Side-chain variants of a nanobody designed against a Desulfovibrionaceae effector-binding protein

The target is the transcription activator effector binding protein from Desulfovibrionaceae, possibly a single domain of it.

Target sequence: MDVKIWTLDPAKLAYVEHVGPYSEVSKAWEKLCAWAGPNGLFNEKTKFYGVYYDDPGEVAPEALRSEACITIENEIAGTPEVKFKDFEGGKYAVATHLGPYEELVGSWTKFYGEWLPQSGMEHADSPCFEQYLNDPRSTKPEHLVTLLLMPVK

Starting nanobody, numbered sequentially: EVQLLESGGGEVQPGGSLRLSCAASGFSLATYSMSWYRQAPGKQREWVSTIDMFFIKNYAESVKGRFTISRDNAKNTLYLQMSSLRAEDTAVYYCAKVEGPPFEVYRGDELKLYWGQGTLVTVKP

Predicted starting complex, target first:
């Protein structure tokens, strides 16, 4: 597993919460994008993040929590569903996942179980998240590129 | 009513350049992956290039280094800058919208596409 250490800059985020099966997170993305696109918020600097809070083996599918997030340069008027928060940045270990989203759990398992113990670093007290680098609507699953971002200290 | 209207085609000498435009109406181009396809006389329509919602660009091997796809979301317009044109680039060029909600995973054999009208590019012998 090839892991790089990055210092991520602070950013403002717009996000939509999703409660329910992780396979349905596209509902949150649809709401976020339908707002963000017409408001002119997408450009080459926009980053797309997914945060998945719960273990599907321990939490019923209808209660699983996730967020669809994008970076924004300035807050604008939101909607009842589009919320805003600050990402504080910091030191992150970054692994690249090439392939289907179904295999992400395997990459996270290697990242936490194999790389982290050997790295000399510790998991920092902030959420892990994923960054999506290409659009799953027009990318074959074997060509998907996802960054796994683990806060470290 | 969704429309895709291509323009900028024409006749050009070998080695020349053209810029194709695709004006979108009836939807926000910003939230979709957009593609260029082409169809030469007597051949099947072939993929040329895609730019996704994330501004990631992909090209067919036959056009890499010569063609550049871009989008201007504020103008709701897709572009294809073509340079070093060759006789084999002669074709009708089509703009296409990749259908589906954001983050739906592609699982089919073919993308679901909405097609434009096409614009003819002729590279003289």
């Amino acid at each position: 597993m090839d892991v790089k250490i990055w210092t991520l800059d602070p950013a403002k985020l717009a996000y939509v919460e999703h409660v329910g099966p992780y396979s349905e997170v596209s509902k949150a993305w649809e709401k976020l994008c339908a707002w963000a696109g017409p408001n002119g918020l997408f450009n080459e600097k926009t980053k797309f993040y997914g945060v998945y809070y719960d273990d599907p083996g321990e939490v019923a599918p209808e209660a699983l929590r996730s967020e669809a997030c994008i970076t924004i340069e300035n807050e604008i008027a939101g909607t009842p569903e589009v919320k805003f928060k600050d990402f504080e940045g910091g030191k992150y270990a970054v692994a690249t996942h090439l392939g289907p989203y179904e295999e992400l759990v395997g990459s996270w398992t290697k990242f936490y179980g194999e790389w982290l113990p050997q790295s000399g670093m510790e998991h920092a007290d902030s959420p892990c998240f994923e960054q999506y680098l290409n659009d799953p609507r027009s990318t074959k699953p074997e060509h998907l590129v996802t960054l796994l971002l683990m806060p470290v200290k | 009513e969704v429309q895709l209207l291509e323009s900028g085609g024409g006749e050009v000498q070998p080695g020349g350049s053209l810029r194709l435009s695709c004006a979108a109406s009836g939807f926000s181009l910003a939230t979709y992956s957009m593609s260029w396809y082409r169809q030469a006389p007597g051949k099947q329509r072939e993929w040329v290039s895609t730019i996704d919602m994330f501004f990631i660009k992909n090209y067919a091997e036959s056009v890499k280094g010569r063609f550049t796809i871009s989008r201007d979301n504020a103008k709701n317009t897709l572009y294809l800058q073509m340079s070093s044109l060759r006789a084999e680039d002669t074709a009708v060029y089509y703009c296409a919208k990749v259908e589906g909600p954001p983050f739906e995973v592609y699982r089919g054999d073919e993308l679901k596409l909405y097609w434009g009208q096409g614009t003819l590019v002729t590279v003289k012998p």

Every structure and binding outcome here is a computational prediction, and none comes from measurement.

The first mutant, with threonine in place of Ser28 in the binder's CDR1, is predicted to be advantageous. Serine only grazes the target's helical Gly37 and Pro38, whereas threonine rests against both, probably through its extra methyl group. Nearby, binder Thr31 gains contact with target Phe42, while binder Ala30 leaves Gly37. This mutant becomes the working design.

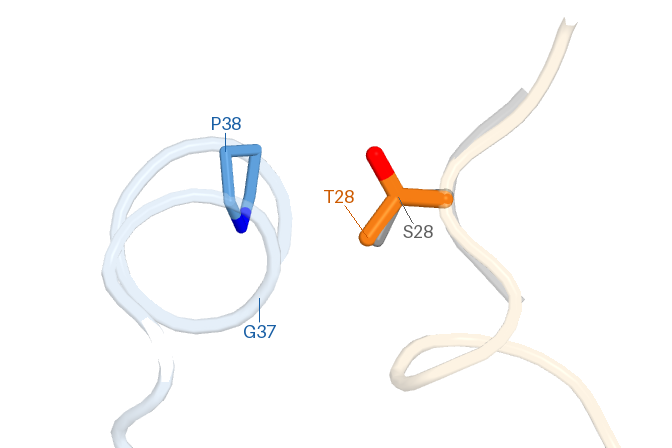
Threonine in place of Ser28, with the old side chain gray, the new one orange, and target Gly37 and Pro38 blue. The close-ups each come from a single predicted structure, whose polar contacts are dashed; some don't hold up in repeat predictions, and the text doesn't count them.

Proline in place of Leu111 and glutamate in place of Lys112, both in CDR3, are together predicted to be advantageous. Leucine brushes target Arg137 and Ser138, proline brushes only Arg137, and position 112 has no stable contact in either form. Binder Val98 gains packing against Arg137 relative to the working design, but the contacts explain little, and neither change can be credited alone. Both are carried forward.

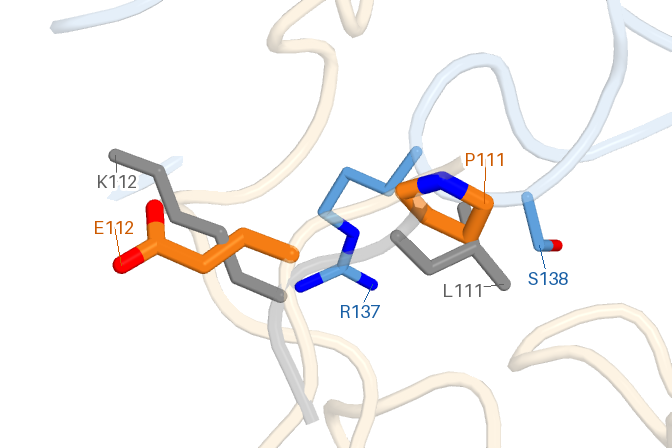
Proline in place of Leu111 and glutamate in place of Lys112, with target Arg137 and Ser138.

Serine in place of Thr31, in CDR1, is predicted to be severely damaging. The backbone hydrogen bond to target Arg137 survives, but the packing against target Cys33 disappears. Since the two side chains differ by one methyl group, that small nonpolar contact appears to matter greatly. Thr31 stays.

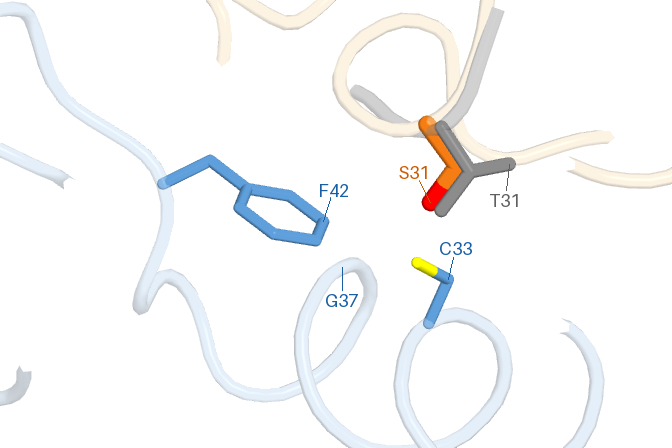
Serine in place of Thr31, with target Cys33, Gly37 and Phe42.

With glycine in place of Phe103 in CDR3, the prediction is of heavy damage. The phenyl ring lies against target Trp29, Phe48, Tyr132 and Pro136, while glycine merely skims Pro136 and Arg137. Binder Pro102 picks up contact with Arg137, but this seems a poor exchange for vacating a largely aromatic surface. The working design keeps Phe103.

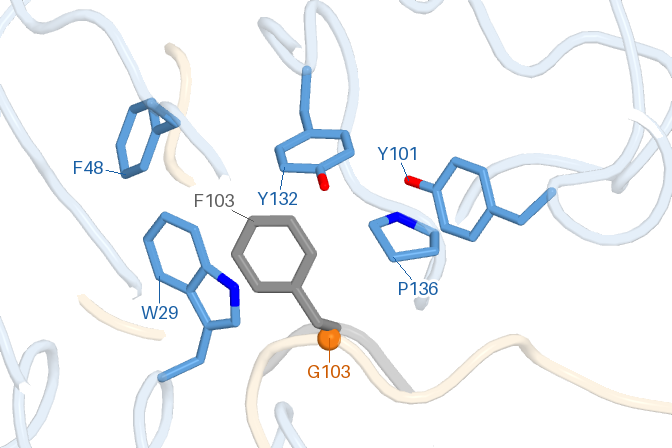
Glycine in place of Phe103, with target Trp29, Phe48, Tyr101, Tyr132 and Pro136.

Valine in place of Ile56, in CDR2, is predicted to be advantageous. Isoleucine makes only glancing contact with target Leu133, whereas valine settles against the neighbouring Asn134. The shorter side chain, still branched at its beta carbon, may fit more easily beside this target loop. Val56 joins the working design.

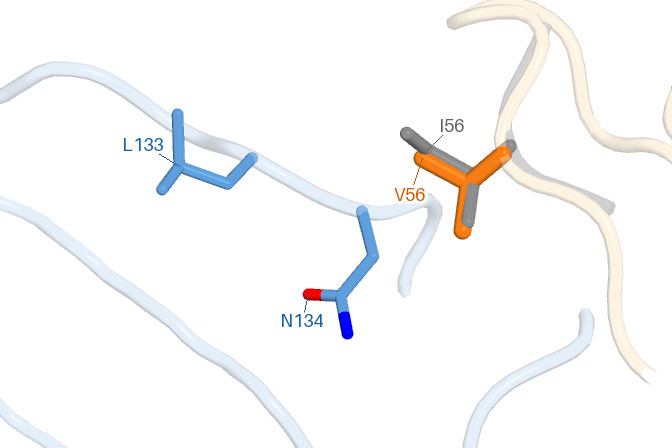
Valine in place of Ile56, with target Leu133 and Asn134.

The next mutant combines tryptophan in place of Phe54 in CDR2 with serine in place of Gly100 in CDR3, and is predicted to be severely damaging. Tryptophan retains the contacts with target Phe48 and Tyr132 through Asp135, adding a hydrogen bond to the Tyr132 backbone. Serine keeps the backbone hydrogen bond to target Arg137 and also packs against it. Elsewhere, however, binder Thr31 leaves target Phe42, binder Val98 leaves target Ser138, and binder Glu104 loses its backbone bond to Arg137. Binder Asp52 also comes close to the like charge of Asp135. The added bulk may unsettle the wider interface, although the blame cannot be divided. Neither change is kept.

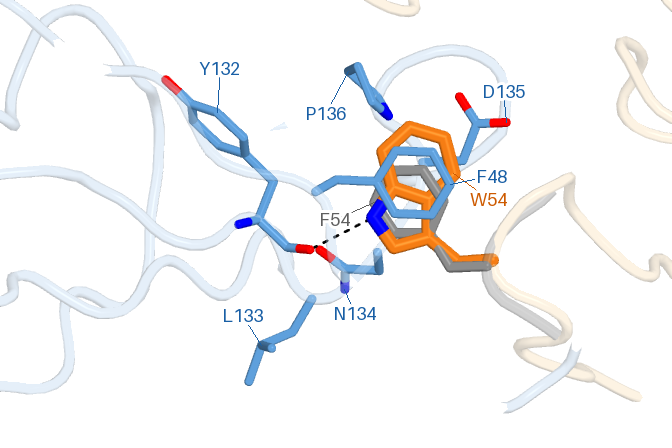
Tryptophan in place of Phe54, with target Phe48 and Tyr132 through Pro136.

Leucine in place of Met53 in CDR2, paired with glutamate in place of Tyr106 in CDR3, is predicted to be damaging. Leucine preserves methionine's contacts with target Phe42 and Phe48 but misses Cys33. Tyrosine forms a backbone hydrogen bond with target Pro136 and lies along Arg137, Thr139 and Lys140, whereas glutamate makes no lasting contact. The binder also loses the Val98 contact with Ser138 and the Glu104 bond to Arg137. Either change could be responsible, and both are set aside.

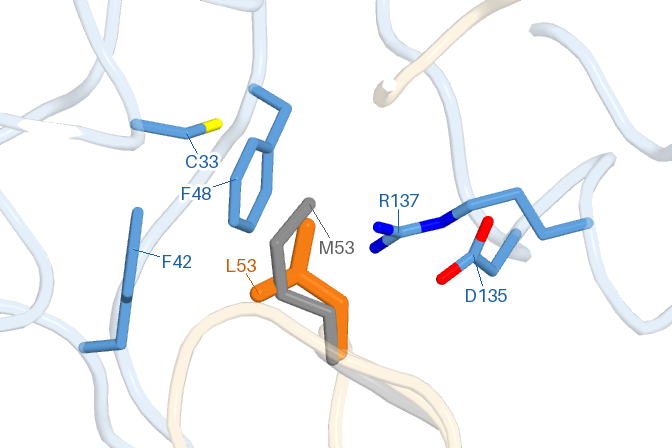
Leucine in place of Met53, with target Cys33, Phe42, Phe48, Asp135 and Arg137.

Isoleucine in place of Met53, as a single change, is predicted to be damaging. Of methionine's three target partners, Cys33, Phe42 and Phe48, only Phe48 remains. Hydrophobicity alone seems insufficient here, and a long, flexible, unbranched chain probably spans the patch better. Met53 is retained.

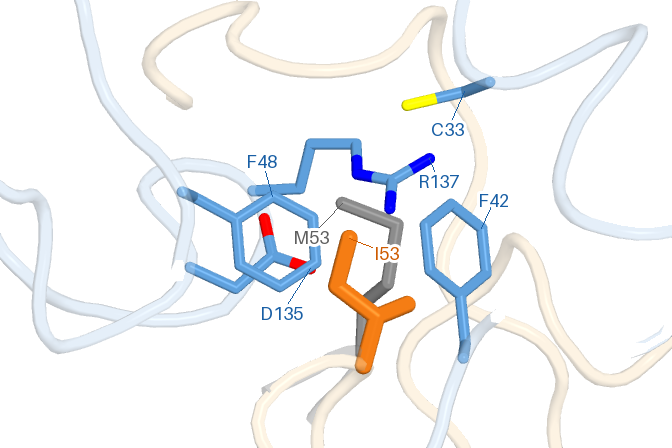
Isoleucine in place of Met53, with target Cys33, Phe42, Phe48, Asp135 and Arg137.

For valine in place of Phe54, the predicted effect is strongly damaging. Valine still touches target Phe48, but gives up Tyr132 through Asp135 for Asn43 and Thr46. Contacts shift across the binder: Thr28 and Thr31 lose some packing, Ser33 loses its hydrogen bond to target Asp135, and Ala30, Pro101 and Pro102 gain partners. This suggests that the ring helps to seat the whole nanobody, and the working design keeps it.

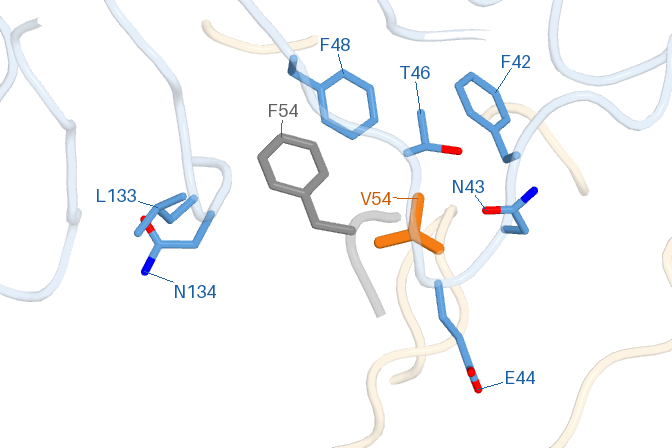
Valine in place of Phe54, with target Phe42, Asn43, Glu44, Thr46, Phe48, Leu133 and Asn134.

Lysine in place of Tyr106 is predicted to be tolerated, leaving the design about level. Lysine only brushes target Pro136, so tyrosine's backbone bond and packing are gone, as is the contact of binder Val98 with target Ser138. These interactions are apparently dispensable. With no gain from the change, Tyr106 remains.

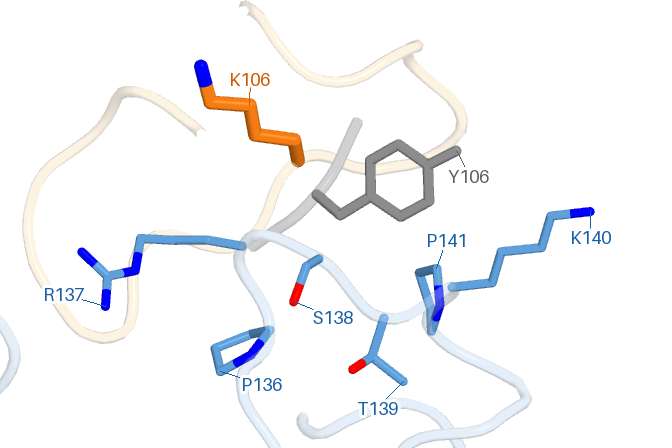
Lysine in place of Tyr106, with target Pro136 through Pro141.

Aspartate in place of Tyr106 is predicted to be damaging. It holds none of tyrosine's contacts, and binder Val98 again leaves target Ser138. Unlike lysine, it also costs the backbone bond between binder Glu104 and target Arg137, a loss shared by the earlier mutant containing Glu106. A negative charge here may disturb that part of CDR3, perhaps by repelling Glu104. The change is not adopted.

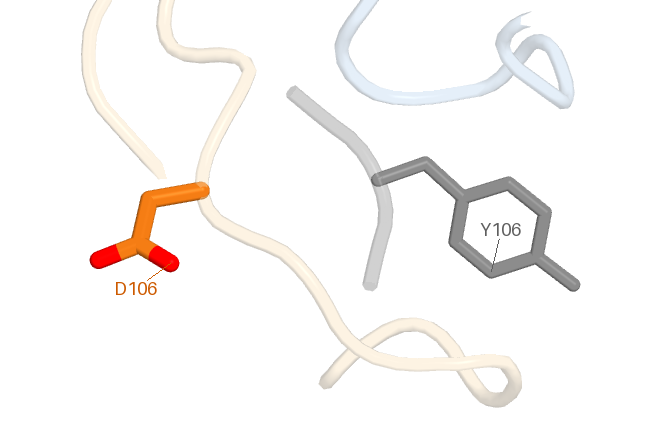
Aspartate in place of Tyr106, with the old binder laid onto the new pose and no target residue drawn.

Together, tyrosine in place of Thr28 and tryptophan in place of Met53 are predicted to be severely damaging. Tyrosine keeps target Pro38 but loses Gly37. Tryptophan retains all three of methionine's partners and adds packing and a hydrogen bond to target Asp135, while binder Phe54 loses its own contact with that residue. Crowding is possible, but the contacts do not account for so large an effect or assign it to one change. Both are discarded.

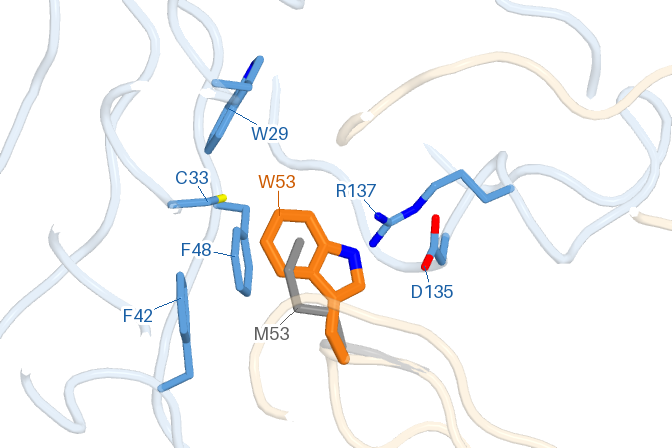
Tryptophan in place of Met53, with target Trp29, Cys33, Phe42, Phe48, Asp135 and Arg137.

A mutant with lysine in place of Ser33 in CDR1 and aspartate in place of Glu104 in CDR3 is predicted to be highly damaging. In the working design, Ser33 forms hydrogen bonds with target Asp135 and Ser138, and Glu104 pairs its backbone with that of target Arg137. The mutant cannot be placed reliably on the target, so its contacts are unknown. Lysine may be too long for the serine site, but the aspartate could also contribute. Neither is carried forward.

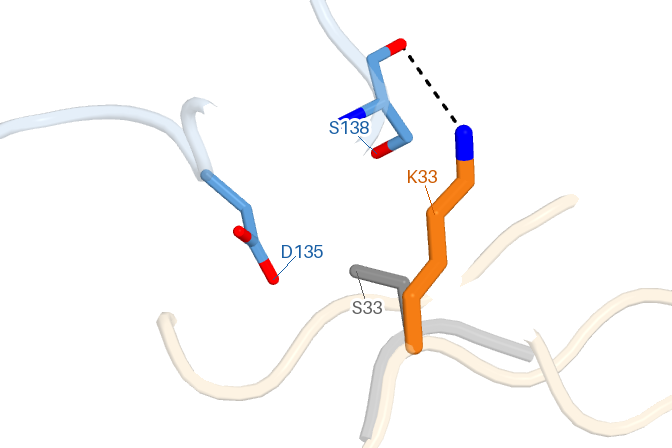
Lysine in place of Ser33, with target Asp135 and Ser138.

Tyrosine in place of Gly100 is predicted to be severely damaging. The backbone bond to target Arg137 persists and the new residue packs against it, while binder Val98 loses target Ser138. That loss was tolerated in the Lys106 mutant, so the contacts leave this result unexplained. The loop may need a backbone conformation that favors glycine, which would also fit the mutant containing Ser100. Gly100 stays.

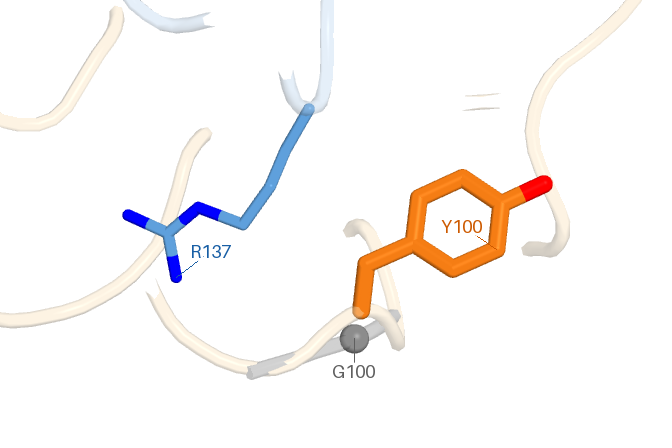
Tyrosine in place of Gly100, with target Arg137.

Placing proline instead of Val98 in CDR3 is predicted to be strongly damaging. Valine rests against target Arg137 and Ser138, whereas the mutant yields no trustworthy arrangement of the complex. Proline restricts the backbone and removes an amide hydrogen, so it may distort the base of the loop. Val98 is kept.

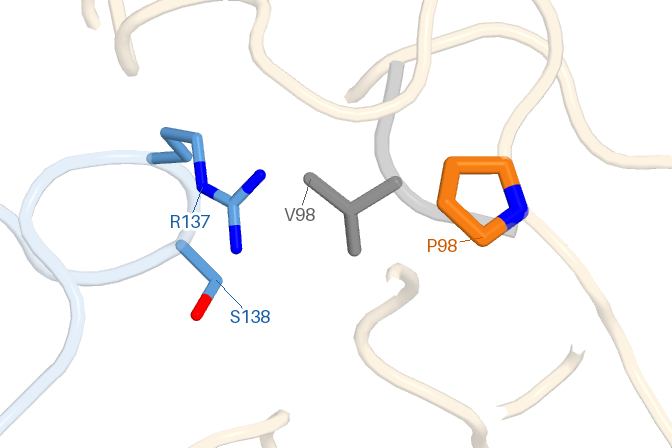
Proline in place of Val98, with target Arg137 and Ser138.

The best design in the series carries Thr28, Val56, Pro111 and Glu112. Taken together, these changes are predicted to be highly advantageous over the start, and the interface is modelled with confidence.

Final sequence: EVQLLESGGGEVQPGGSLRLSCAASGFTLATYSMSWYRQAPGKQREWVSTIDMFFVKNYAESVKGRFTISRDNAKNTLYLQMSSLRAEDTAVYYCAKVEGPPFEVYRGDEPELYWGQGTLVTVKP

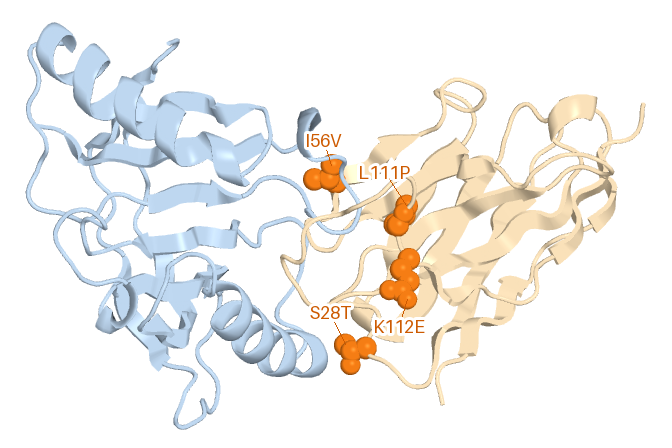
The whole final complex, with the target pale blue, the binder pale orange, and side chains that differ from the start as orange spheres.

The predictions favor a binder with a closely fitted hydrophobic centre: an aromatic Phe103 against target Trp29, Tyr132 and Pro136, Phe54 between target Phe48 and the stretch from Tyr132 to Asp135, and a flexible Met53 across target Cys33, Phe42 and Phe48. Around it they favor small beta-branched residues, with threonine at binder positions 28 and 31 and valine at 56. The target loop from Asp135 to Ser138 is held by hydrogen bonds from binder Ser33 and Asp52 and the backbones of Gly100 and Glu104, with Val98 packed alongside. Pro111 and Glu112 are favored as a pair, and position 106 accepts tyrosine or lysine.

The predictions argue against shrinking either central phenylalanine, removing the methyl group of Thr31, and introducing beta branching at 53, proline at 98, bulk at 100 or an acid at 106. Tryptophan at 53 or 54 and lysine at 33 occur only in damaging pairs, so the case against each is less certain. Larger residues repeatedly add contacts of their own in mutants that fare worse, which suggests that preserving the surrounding fit matters more to predicted binding than adding a local contact.